# Designing a minibinder against a PilZ domain-containing protein

A tyrosine, with an aromatic ring to pack against and a hydroxyl to hydrogen-bond with, marks the binding site on this PilZ domain-containing protein from Acidobacteriota. The binder has 73 residues and approaches with two helices. All structures and binding outcomes here come from computation, and none has been measured.

Target sequence: MSTYADRRDTRRIIVGPEFSISFLLKGHDYRDVRITNLSPGGCFALVGARDARLFERGAVLENLVLLHPELPKAPIIAAVSYVLGGRPGADPMEMVGIGIQFLGVEDAAQGALNVWVDASTASQQ

Starting binder: QNFISEKRIEEYDKLFKELLKELKKEYKDEKIQKKVQILLLHLVHNYLIQPNDDTFKEIRKKIIKEVRKELKQ

The tyrosine is the target's Y82, on a strand that continues through L84 into a loop at G85, G86 and R87. The binder's first helix follows this stretch, while its second also reaches the target's F44, L46 and M95. Each trial alters the working design, meaning the best so far.

## 1. I4L and H45L

The binder's loop residue I4 packs on the target's Y82. H45, in the second helix, hydrogen-bonds to the target's N37 and Y82 and rests against F44, Y82 and L84. The I4L/H45L variant, modelled with the target, is seemingly a far weaker binder. No reliable pose emerges. Leucine cannot make histidine's hydrogen bonds, a possible cause, though I4L may contribute.

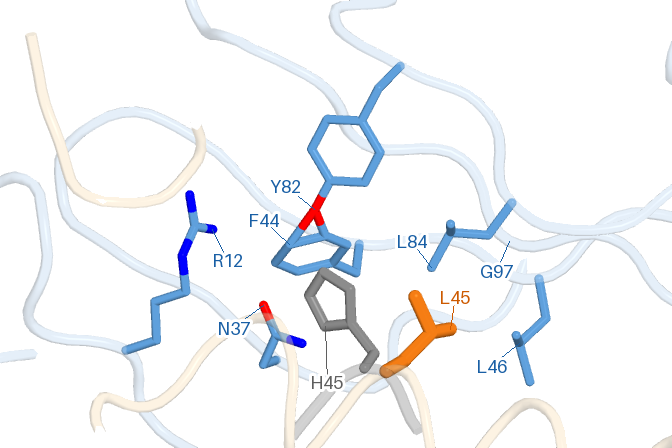
H45L near the target's N37, F44 and Y82, with the old side chain gray, the new one orange and target residues blue. Here and below, any dashes link polar atoms that lie close in one sampled model; only those that persist from model to model count as bonds in the text.

## 2. I9V

I9, in the first helix, also lies against the target's Y82. Modelling I9V appears to leave binding about the same. Valine still touches the tyrosine, so the extra carbon seems dispensable. The working design keeps I9.

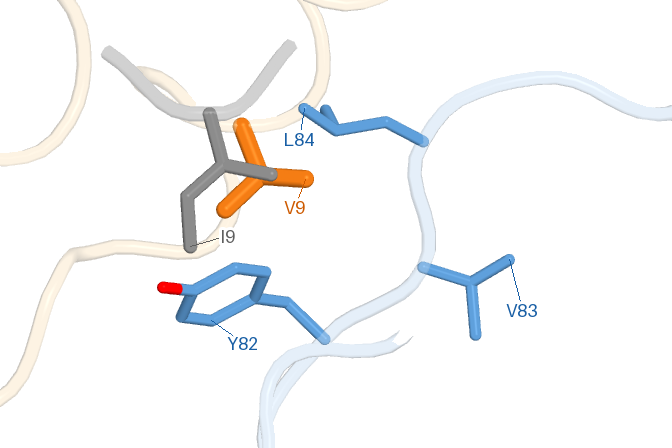
I9V beside the target's Y82, V83 and L84.

## 3. Q1S and H42V

The binder's N-terminal Q1 packs against and hydrogen-bonds to the target's Q101, while H42, in the second helix, only grazes the target's I14 and T36. The Q1S/H42V variant is predicted to bind more tightly than the working design. S1 now meets the target's R7, and V42 settles against T36. A compact nonpolar side chain may suit that threonine's methyl group, but neither change is tested alone. Both are carried forward.

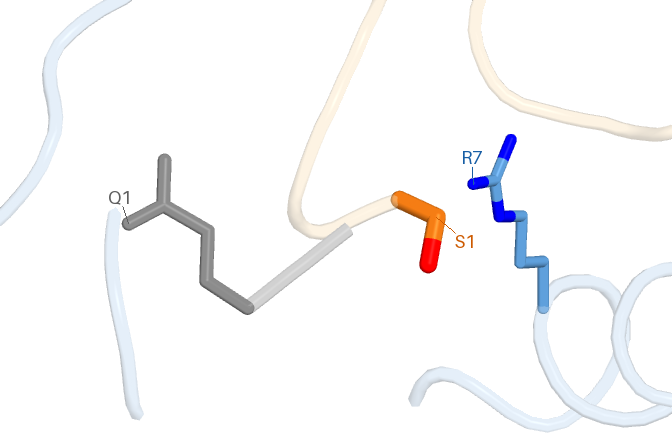
Q1S near the target's R7, with the old binder overlaid on the new pose.

## 4. K17Y and N52T

K17, in the first helix, packs on the target's G85 and hydrogen-bonds to the G86 backbone. The binder's loop residue N52 has no lasting contact. After K17Y and N52T, the modelled interface is plausibly less stable.

Y17 packs on G85 and R87 and hydrogen-bonds to their backbones, the binder's D13 gains a salt bridge with R87, and T52 stays free. However, the binder's L41 loses the target's G97, and H45 loses L84. The gains at the loop may come at the second helix's expense.

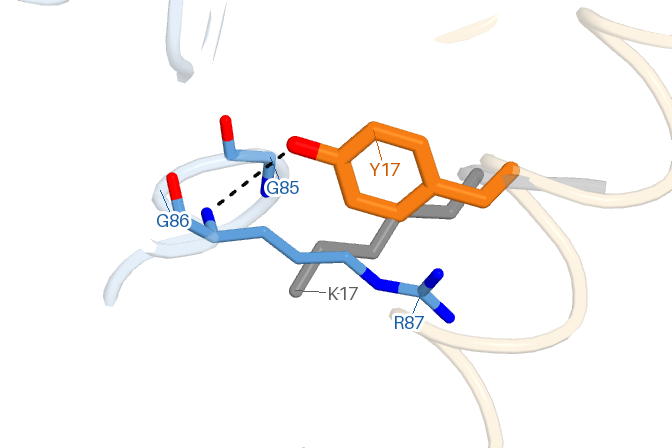
K17Y beside the target's G85, G86 and R87.

## 5. Q50N

The binder's Q50 sits in a loop, without steady target contact. Carrying Q50N, the binder is expected to attach about as firmly. N50 is equally uninvolved, which probably explains the tolerance. H45 again loses the target's L84, suggesting that this contact matters little by itself. The working design keeps Q50.

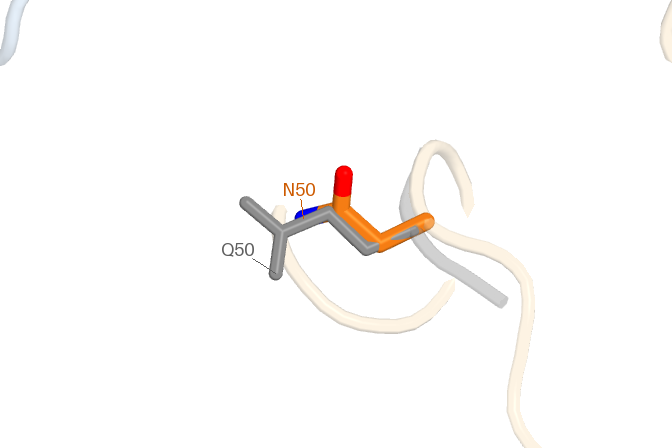
Q50N, with no target residue close enough to draw.

## 6. L41R

L41, in the second helix, nestles among the target's L46, L84, M95, V96 and G97. Modelled in complex, the L41R variant is seemingly a much weaker binder.

Arginine still touches L46 and L84, hydrogen-bonds to the L84 and M95 backbones and forms a salt bridge with the target's E94. But the pose shifts: the binder's F16 and K17 leave the glycine loop, and K17 nears the target's similarly charged R87. The new polar bonds probably cannot repay the loss of snug hydrophobic packing.

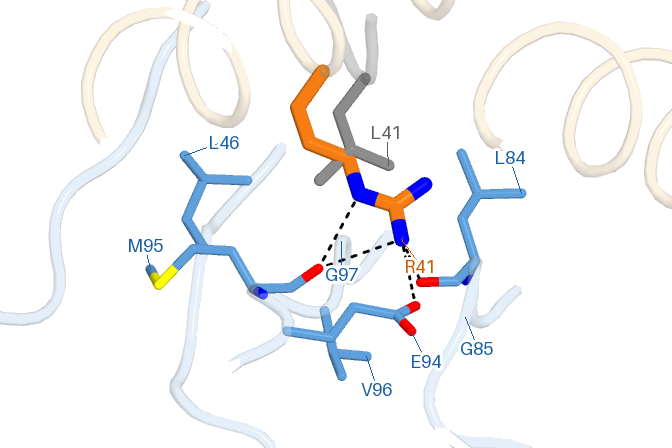
L41R among the target's L46, L84, E94 and M95.

## 7. R8M and H45M

The binder's R8, in the first helix, has no steady contact, whereas H45 hydrogen-bonds to the target's N37 and Y82. Together, R8M and H45M appear to impair modelled binding severely. M8 stays free, M45 touches F44 and Y82 without hydrogen bonds, and L41 loses the target's G97. Position 45 may need a polar group, although R8M could share the blame.

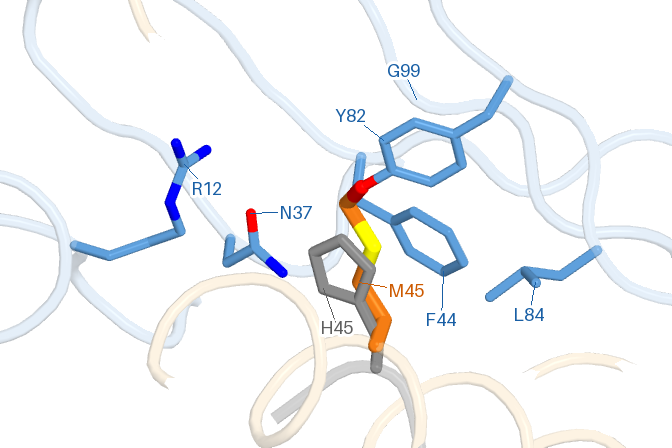
H45M near the target's N37, F44 and Y82.

## 8. D13E

D13, in the first helix, hydrogen-bonds to the backbone of the target's G85. The D13E variant is predicted to bind far less tightly than the working design. Glutamate loses that bond and merely brushes the target's V83, L84, G85 and R87, while the binder's K17 lets go of G85 and G86. The charge is unchanged, so the extra length is the likely problem.

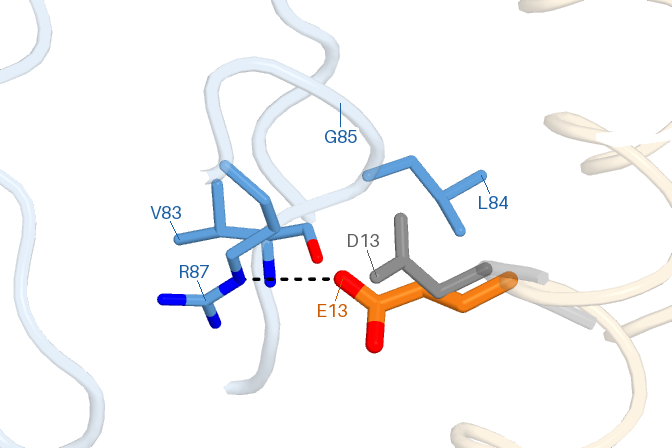
D13E beside the target's V83, L84, G85 and R87.

## 9. R8W

The binder's R8 makes no persistent contact from its place in the first helix. The computed interface after R8W is plausibly less stable. Tryptophan finds no steady partner either, yet the pose moves and L41 loses the target's G97. The contacts do not explain how this change causes the shift.

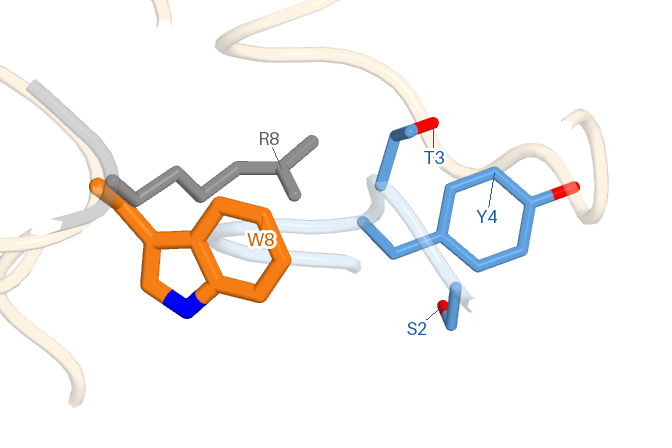
R8W near the target's S2, T3 and Y4.

## 10. H45W

The binder's H45 lies against the target's F44, Y82 and L84, hydrogen-bonding to N37 and Y82. Carrying H45W, the binder is expected to attach far less firmly. The model finds no convincing placement for it. Tryptophan can donate a hydrogen bond, but its double ring is probably too bulky here. This single change shows that position 45 is sensitive in its own right.

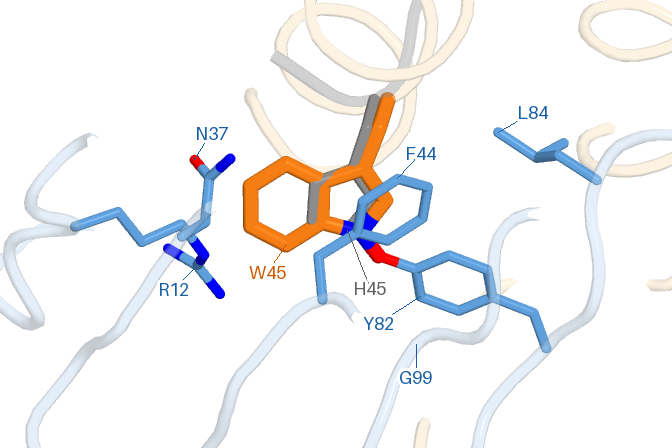
H45W near the target's N37, F44, Y82 and L84.

## 11. L41K

The binder's L41 occupies the nonpolar patch around the target's L46, L84 and M95. The modelled L41K variant is seemingly a far weaker binder. No dependable pose remains. As with arginine, the likely cost is bringing a charge, which favors water, into a hydrophobic site.

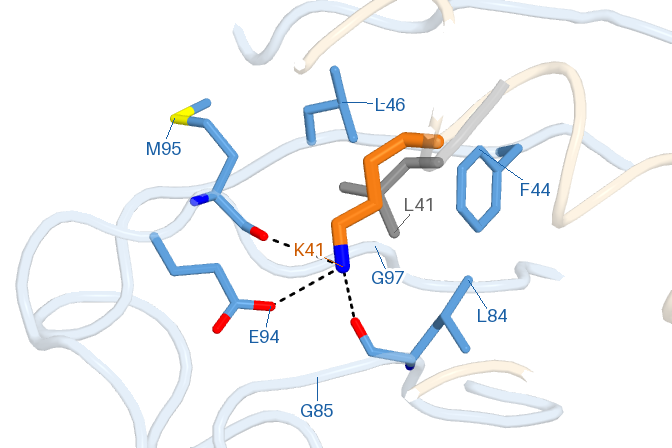
L41K near the target's L46, L84 and M95.

## 12. Q37Y

Q37, in the second helix, packs on the target's E94 and M95 and hydrogen-bonds to the M93 and M95 backbones. In the model, Q37Y appears to impair binding greatly. Tyrosine keeps the packing and the M95 bond, exchanging the M93 bond for one to E94. The binder's I38 also loses the target's L46, and H45 loses L84. The rigid ring may keep the helix from seating as it does with flexible glutamine.

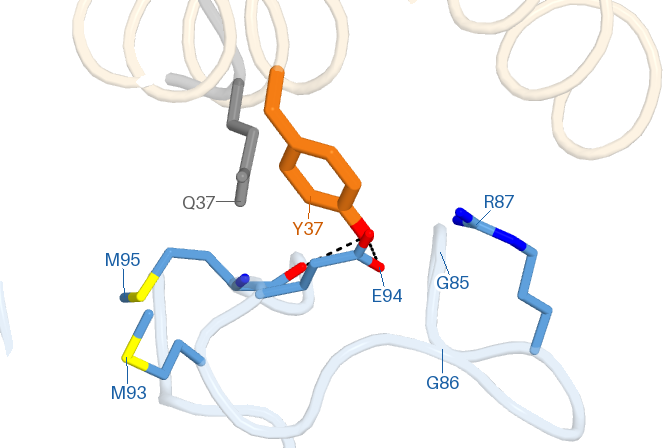
Q37Y beside the target's M93, E94 and M95.

## 13. S1N and D13S

The binder's S1 touches the target's R7, and D13 hydrogen-bonds to the G85 backbone. The S1N/D13S variant is predicted to bind about as tightly as the working design. The pose shifts, N1 meets the target's Q101, and I38 gains contact with M95. Serine preserves the G85 bond, suggesting that position 13 needs a short polar group more than a charge. Neither change is kept.

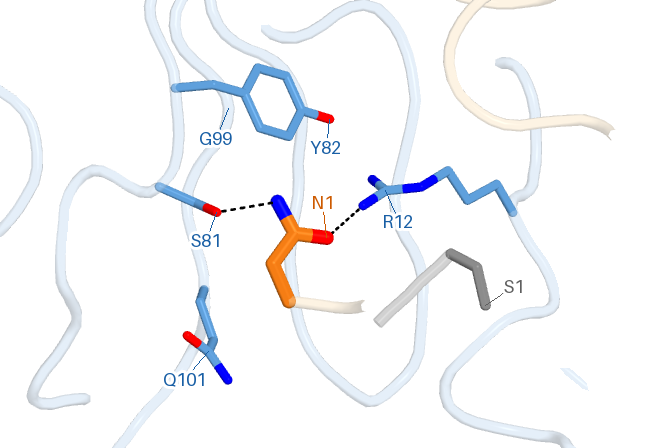
S1N near the target's Y82 and Q101, with the old binder overlaid on the new pose.

## 14. I9A

The binder's I9 leans on the target's Y82 from the first helix. After I9A, the predicted interface is plausibly less stable. Alanine still reaches the tyrosine, but its lone methyl probably covers less of the ring than isoleucine or valine does.

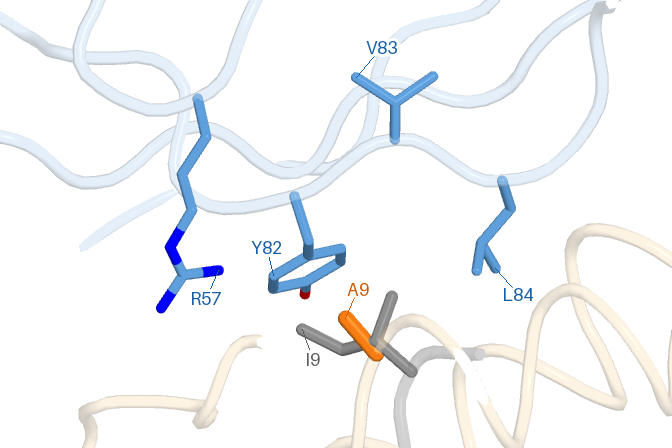
I9A near the target's R57, Y82, V83 and L84.

## 15. P51M and N52I

In the loop after the binder's second helix, P51 touches the target's R8 and N52 has no steady partner. Carrying P51M and N52I, the binder is expected to attach less firmly. Neither replacement holds on to the target, and H45 loses L84. Losing proline's contact or its rigidity may matter, but the two changes cannot be separated.

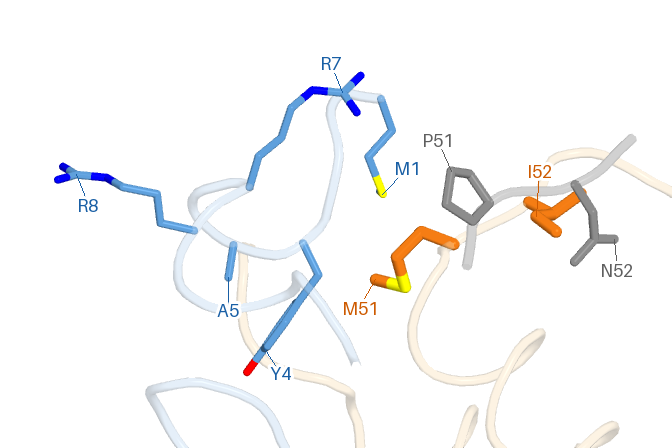
P51M and N52I near the target's Y4, R7 and R8.

## 16. E6A and D13F

In the binder's first helix, E6 forms a salt bridge with the target's R57, and D13 bonds to the G85 backbone. The E6A/D13F variant is seemingly much weaker when modelled with the target.

A6 makes no steady contact, and F13 packs on L84, G85 and R87 without the hydrogen bond. The pose shifts, and K17 releases G85 and G86. The resemblance to D13E suggests that larger residues disturb this loop contact, though the missing salt bridge may also count.

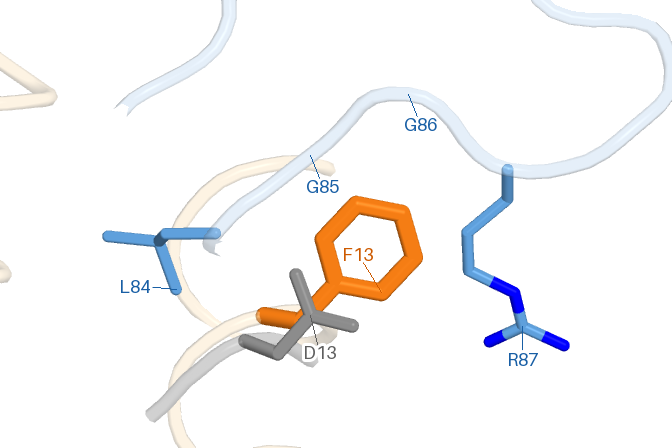
D13F beside the target's L84, G85, G86 and R87.

## 17. E6D and I9V

The binder's E6 pairs with the target's R57, and I9 rests on Y82. Modelling E6D with I9V appears to leave binding essentially unaffected. Aspartate keeps the salt bridge and valine the ring contact, so both positions seem to tolerate modest shortening. The working design stays unchanged.

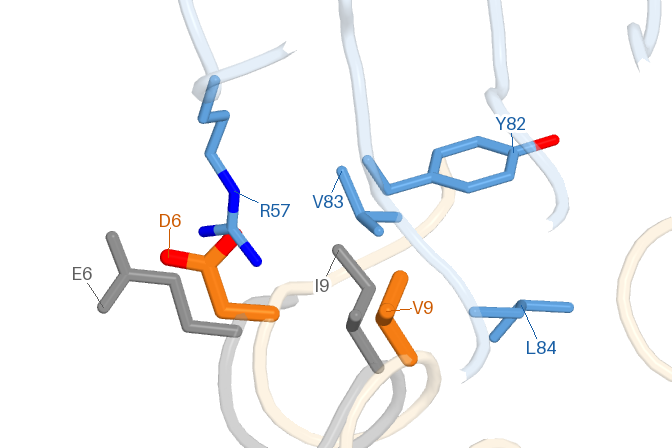
E6D and I9V near the target's R57 and Y82.

## 18. H45N

The binder's H45 hydrogen-bonds to the target's N37 and Y82 while touching F44 and Y82. The H45N variant is predicted to bind more tightly than the working design.

Asparagine keeps the Y82 hydrogen bond and the packing on F44 and Y82, but gives up the N37 bond. The binder's I4 also gains a backbone hydrogen bond to the target's R57. A small polar amide may fit where leucine and methionine lack hydrogen bonding and tryptophan is too large. The change is kept.

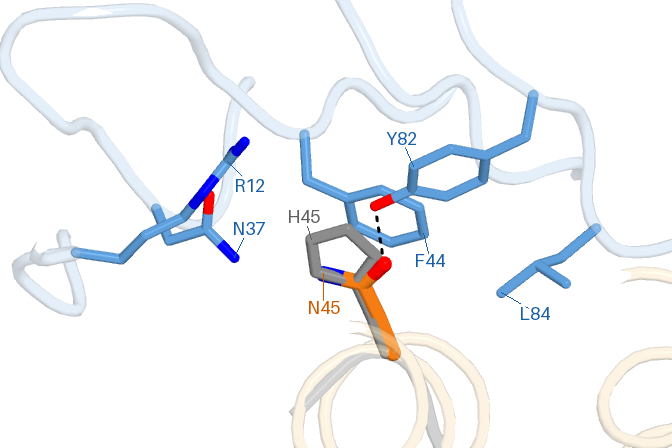
H45N near the target's N37, F44 and Y82.

## What this target wants from a binder

The best design carries Q1S, H42V and H45N. It is predicted to bind far better than the starting binder, with a confidently modelled interface.

Final binder: SNFISEKRIEEYDKLFKELLKELKKEYKDEKIQKKVQILLLVLVNNYLIQPNDDTFKEIRKKIIKEVRKELKQ

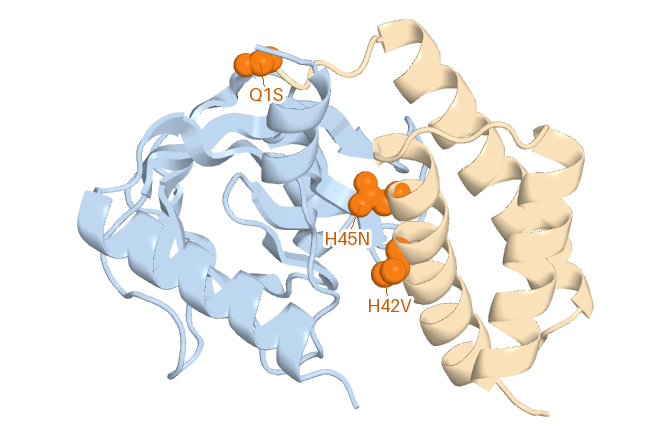
The final complex, with the target pale blue, the binder pale orange and side chains that differ from the start as orange spheres.

Around the target's Y82, the predictions favor a small polar residue at binder position 45, with asparagine the best tried, and isoleucine or valine at 9. The binder's I4, L48 and I49 add nonpolar packing on the same tyrosine.

Against the target's L46, L84 and M95, they favor leucine at 41, with flexible glutamine at 37 bonding to the nearby backbone. Valine at 42 touches the target's T36, though its benefit cannot be separated from that of Q1S. At the target's glycine loop, they favor a short hydrogen-bonding residue at 13, aspartate or seemingly serine, with K17 alongside.

The predictions argue against positive charge at 41, bulky or purely nonpolar residues at 45, larger residues at 13, tyrosine at 37 and alanine at 9. They also discourage adding large hydrophobic side chains where they find no partner, or gaining new hydrogen bonds at the cost of existing packing.